Side-chain substitutions in a minibinder against a bacterial histone-domain protein

The starting design was a 69-residue minibinder of three helices, set against a largely helical site on a bacterial histone H2A/H2B/H3 domain-containing protein. All structures and binding outcomes described here came from a model that predicts structure, and none was measured.

Target: MSEISSAPVKRLLVESSGGMRVGASALDLAVAEAEAFLRRLGQAAGQCATADQRKTIQDSDITSAIKTIGQGQAAL

Starting design: MSDLEKIDEVLRMASKALKTEDKKELKRQFDEIMERTLKVAKTASSKEVKDEVAVAYFGLNLIAQKLNS

Folding the sequences together gives this model.
């Protein structure tokens, strides 16, 4: 399933902004960014597992991938 | 607690962390949120819980960006 529900995305945005309203098109964009991130996460974590000759993504692959992606995205 | 209740709490923790300015506390929050998210992910069976776990990973990415800013 490739589509993330917008409700938890909206909740994260509203709560982290101190209660700001989120426009419909802005929410659509945020959902798209979350989905794009998850595709990158799967690719990065999968690469970690493959480099270790595994076909199963493990916790450490997720942890490493999130930290790596977060370091790269700090430039934005 | 159910997986849904657990991950809802984790998302609330992530929202608080995104407002945290002290990077030492933010690092502690990141580690705790990561640990709890991964625990729920292992047992997640419904789309609702899986979607919230996915959003938690995205929230962790945003926190990581803040830590490295």
């Amino acid at each position: 399933m490739s589509e993330i529900s917008s409700a938890p995305v909206k909740r994260l945005l509203v709560e982290s902004s101190g209660g700001m309203r989120v426009g419909a098109s802005a929410l659509d964009l945020a959902v798209a960014e979350a989905e794009a991130f998850l595709r990158r996460l799967g690719q990065a974590a999968g690469q970690c597992a493959t480099a270790d000759q595994r076909k199963t993504i493990q916790d450490s692959d997720i942890t490493s991938a999130i930290k790596t992606i977060g370091q790269g995205q700090a430039a934005l | 607690m159910s997986d849904l209740e657990k991950i809802d709490e984790v998302l609330r923790m992530a929202s608080k962390a995104l407002k945290t300015e002290d990077k030492k506390e933010l690092k502690r929050q990141f580690d705790e949120i990561m640990e709890r998210t991964l625990k729920v992910a292992k047992t997640a069976s419904s789309k609702e819980v899986k979607d919230e776990v996915a959003v938690a990973y995205f929230g962790l990415n945003l926190i990581a960006q803040k830590l490295n800013s």

Helix 1 of the binder lay along target R11, E15 and S16, with a salt bridge from its D8 to R11. Helix 2 placed F30, M34 and L38 against the target stretch from D59 to K67, and its K42 paired with D59. Helix 3 ran from the target's N-terminal loop, where binder K47 and D51 made hydrogen bonds, past target P8, V9, L12 and F37 to G70 and Q71. Each round altered the running best, initially this design, and was compared with it.

1. With S15N+F58Y+L60F, predicted affinity decreased sharply. Binder S15 had hydrogen-bonded to target E15, F58 had packed against target E33, A34 and F37, and L60 had rested on target I66. The variant could not be placed reliably, so its contacts were unknown. All three side chains grew, which may have crowded the interface, but no single substitution could be blamed.

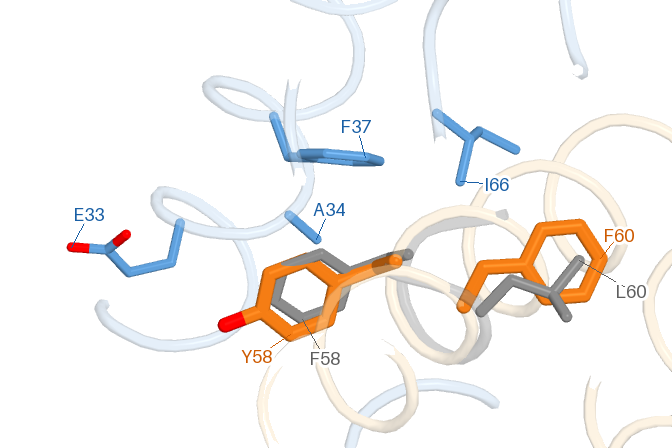
F58Y and L60F beside target E33, A34, F37 and I66, with old side chains in gray, new ones in orange and target residues in blue. The close-ups each come from a single predicted structure, whose polar contacts are dashed; the description keeps to bonds found in a majority of the models.

2. Q65K caused the modelled interface to deteriorate. The glutamine, late in helix 3, had lain against target G70, whereas the lysine variant had no dependable position on the target. A positive charge may suit this spot less well than a neutral amide, although no contacts were available to show it.

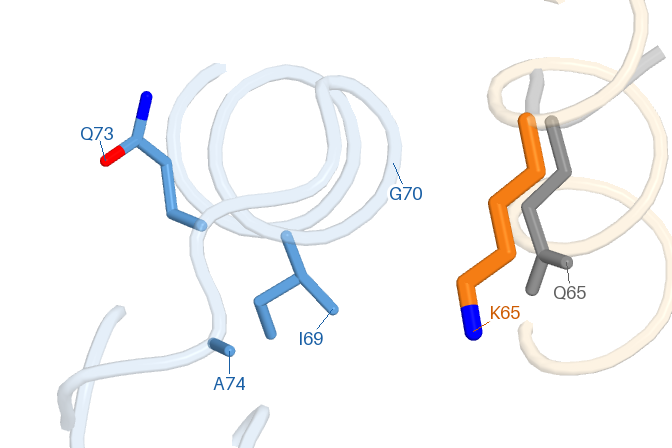
Q65K with target I69, G70, Q73 and A74.

3. F58W increased predicted affinity greatly and became the running best. The phenylalanine in helix 3 had touched target E33, A34 and F37. Tryptophan kept A34 and F37 and also reached V9 and L12, while the contact with E33 lapsed. Its larger ring probably filled the hydrophobic space between these two target helices more completely, outweighing the loss of a hydrogen bond from binder N61 to the backbone of target G70.

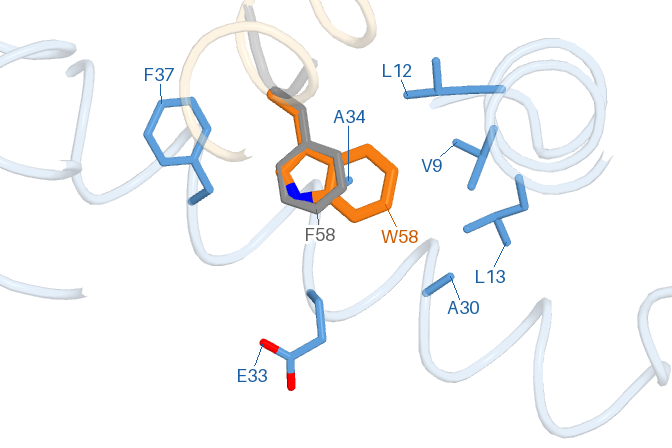
F58W among target V9, L12, E33, A34 and F37.

4. After K42R, predicted affinity was essentially unchanged, and lysine was retained. Both side chains formed a salt bridge from helix 2 to target D59, which suggested that either positive group could serve there.

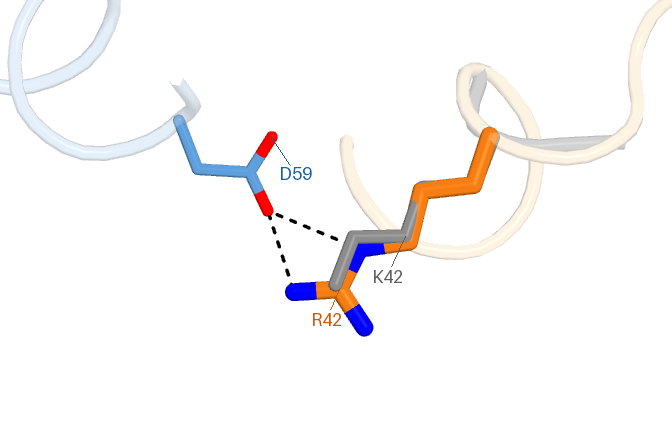
K42R beside target D59.

5. The modelled interface deteriorated severely with S15T+L18K+D51E. In the running best, binder S15 met target E15 and S16, L18 packed on target L12 and S16, and D51 hydrogen-bonded to both the backbone and side chain of target S5. No credible arrangement emerged for the variant. Branching at position 15, a charge beside a target leucine or an overlong acid at position 51 could each have contributed.

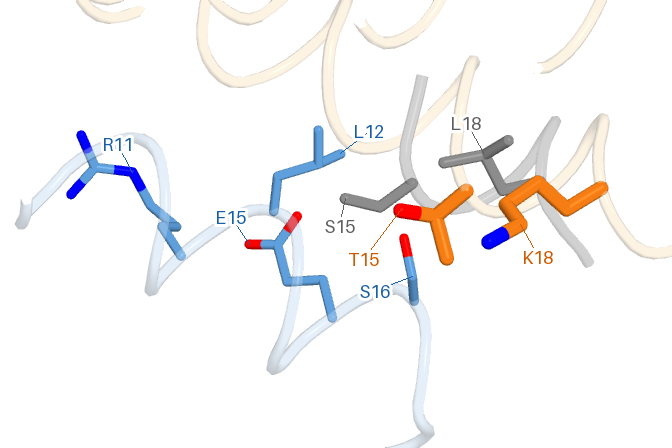
S15T and L18K near target R11, L12, E15 and S16.

6. S15A raised predicted affinity and was carried forward. Alanine gave up the serine's hydrogen bond to target E15 but still packed against E15 and S16. That bond was evidently dispensable, and alanine's strong helix preference may have steadied helix 1. A need for a small side chain would also fit the earlier variants bearing asparagine or threonine, although both carried other changes.

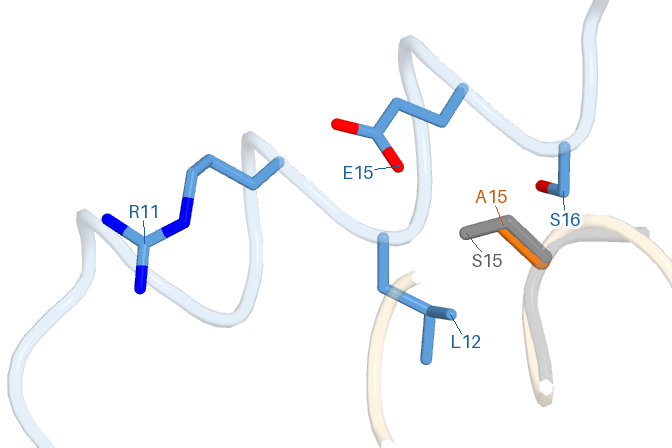
S15A near target R11, L12, E15 and S16.

7. A large decrease in predicted affinity followed A14L. Alanine and leucine alike only grazed target L12 from helix 1, and binder N61 even regained its hydrogen bond to the backbone of target G70. The contacts did not explain the result, though the added bulk may have disturbed the binder's own packing.

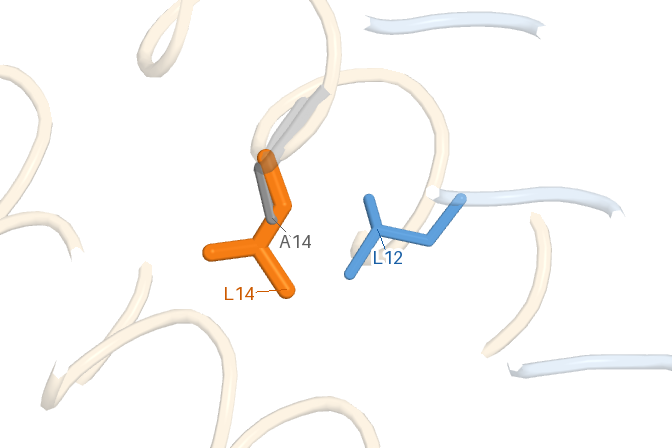
A14L beside target L12.

8. E35R left the modelled interface about as it had been and was not adopted. Neither side chain at this helix 2 position made lasting contact with the target, which probably explains why reversing the charge mattered so little.

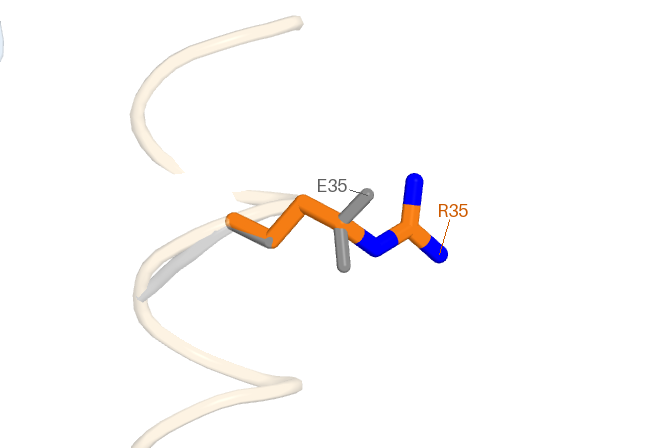
E35R, with no target residue close enough to be drawn.

9. K24A likewise made no appreciable difference to predicted affinity, and the running best stood. This residue, early in helix 2, did not engage the target consistently as either lysine or alanine, so its charge appeared unnecessary.

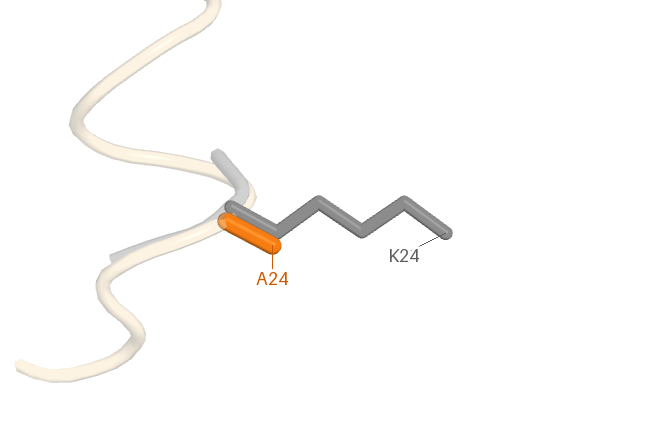
K24A, with no target residue near enough to appear.

10. M34R made the modelled interface deteriorate markedly. Methionine had packed from helix 2 against target T63 and I66, but arginine kept only T63. Binder F30, L38 and Y57 also lost their contacts with target K67, D59 and L38, respectively, although W58 picked up target E33. A charged group seemed poorly suited to covering I66 and probably unsettled the neighbouring packing.

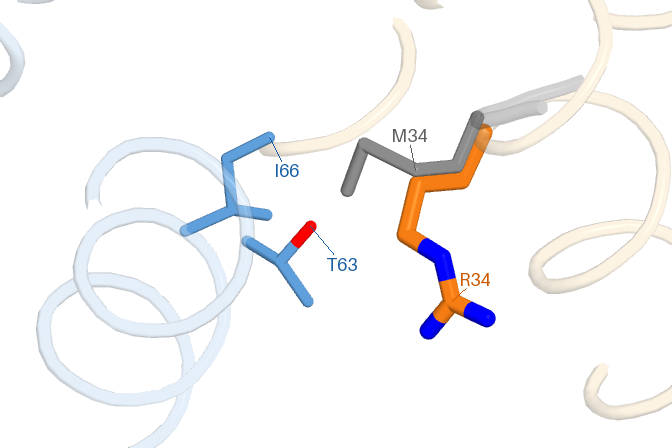
M34R with target T63 and I66.

11. Predicted affinity fell steeply with W58Y. Tyrosine still touched target A34 and F37 but no longer reached V9 or L12, and binder L18 also lost hold of target L12. Like the original phenylalanine, the smaller ring served only one side of the pocket, supporting the inference that tryptophan's advantage lay in spanning it.

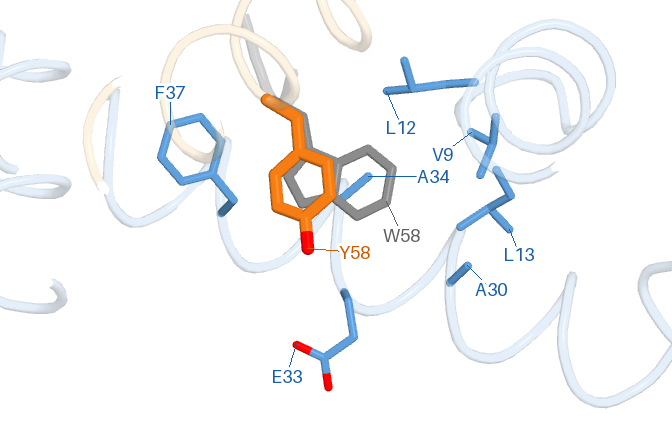
W58Y among target V9, L12, A34 and F37.

12. Under E52Q+Y57F+N68K, all in helix 3, the modelled interface deteriorated. Q52 stayed on target P8 but lacked the salt bridge to R11, and F57 kept target L41, I62 and I66 but lost L38. K68 added a hydrogen bond to the backbone of target Q71. Binder N61 and A64 gained contact with target G70, while N61 and Q65 lost hydrogen bonds to target Q73 and L60 left target I66. The missing salt bridge was a plausible cost, but its effect was not isolated.

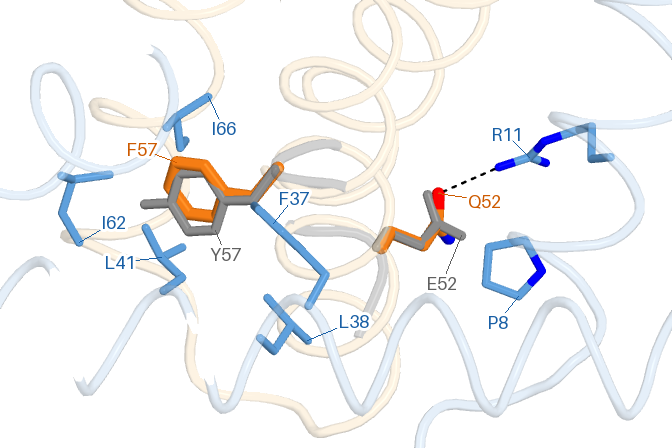
Y57F and E52Q with target P8, R11, L38, L41, I62 and I66.

13. L60K produced a large decrease in predicted affinity. Leucine had packed from helix 3 on target I66, and the lysine variant could not be positioned with any certainty. As with arginine at position 34, the likely difficulty was a charge placed against this hydrophobic residue.

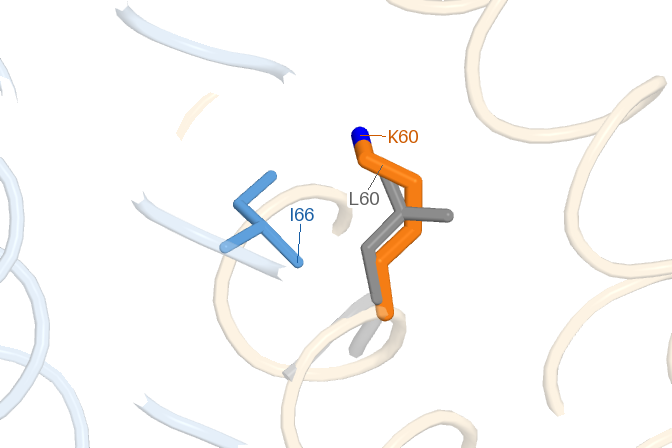
L60K beside target I66.

14. With N61I, predicted affinity decreased. Asparagine had packed on target F37 and hydrogen-bonded to Q73. Isoleucine touched target F37, I66 and I69 but could not make that bond, and binder Q65 lost both its hydrogen bond and its packing with Q73. Wider hydrophobic contact was therefore not enough, perhaps because the branched side chain displaced the end of helix 3.

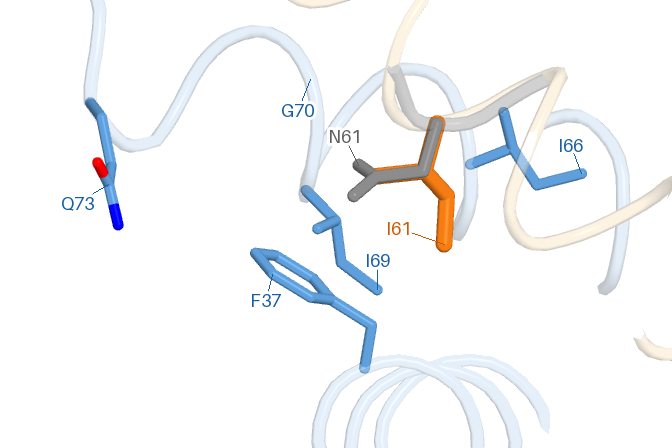
N61I among target F37, I66, I69, G70 and Q73.

15. The modelled interface improved with K24A+Y57L+N61G, which became the running best. Binder A24 remained clear of the target. L57 kept target L38 and L41 but relinquished the tyrosine's contacts with I62 and I66. G61 only brushed target F37 and I66 and lacked the bond to Q73, while binder Q65 kept its own. Smaller residues may have let helix 3 settle more comfortably, consistent with the result for isoleucine at position 61. K24A alone had been neutral, so the gain probably arose at positions 57 and 61, whose effects could not be separated.

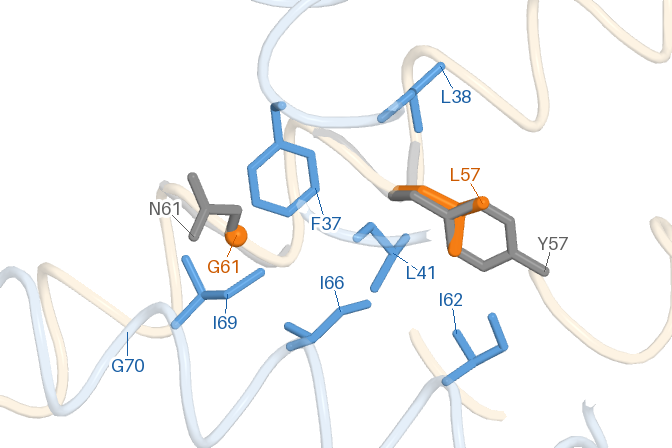
Y57L and N61G with target F37, L38, L41, I62 and I66.

16. L11F+A14P+N68Q decreased predicted affinity substantially. Binder L11 had lightly touched target P8, R11 and L12, whereas F11 made no persistent contact. P14 still grazed target L12, and Q68 packed on target Q71 as asparagine had. Elsewhere in helix 1, D8 lost its salt bridge to target R11 and L18 left target L12. Proline may have distorted that helix, but the combination left the cause open.

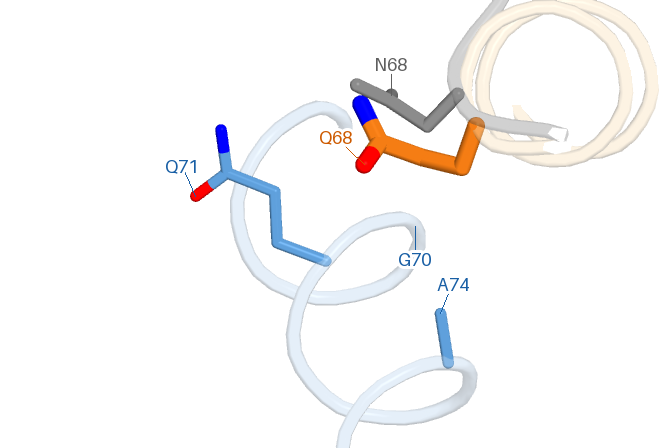
N68Q near target G70, Q71 and A74.

The best design overall came from round 15 and differed from the start by S15A+K24A+Y57L+F58W+N61G. Its interface was modelled with confidence, and its predicted affinity was far higher than that of the starting design.

Final design: MSDLEKIDEVLRMAAKALKTEDKAELKRQFDEIMERTLKVAKTASSKEVKDEVAVALWGLGLIAQKLNS

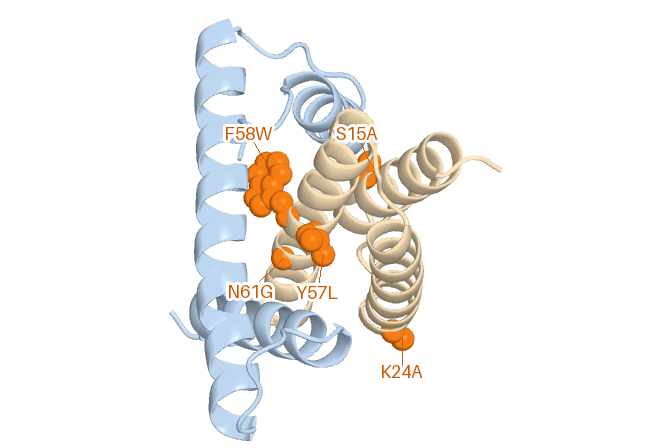
The whole final complex, with the target in pale blue, the binder in pale orange and side chains that differ from the start as orange spheres.

The predictions favored, above all, tryptophan at binder position 58, spanning target V9 and L12 on one side and A34 and F37 on the other. They also favored the hydrophobic binder residues M34 and L60 over target I66, alanine at positions 14 and 15, and the pairing of L57 with G61. Around this core, the preferred models retained binder D8 and E52 against target R11, D51 against target S5, and neutral Q65 against target Q73. Lysine and arginine served equally at position 42, opposite target D59, while positions 24 and 35 tolerated the changes tried. The predictions argued against smaller rings at position 58, positive charges at 34, 60 and 65, leucine at 14 and isoleucine at 61.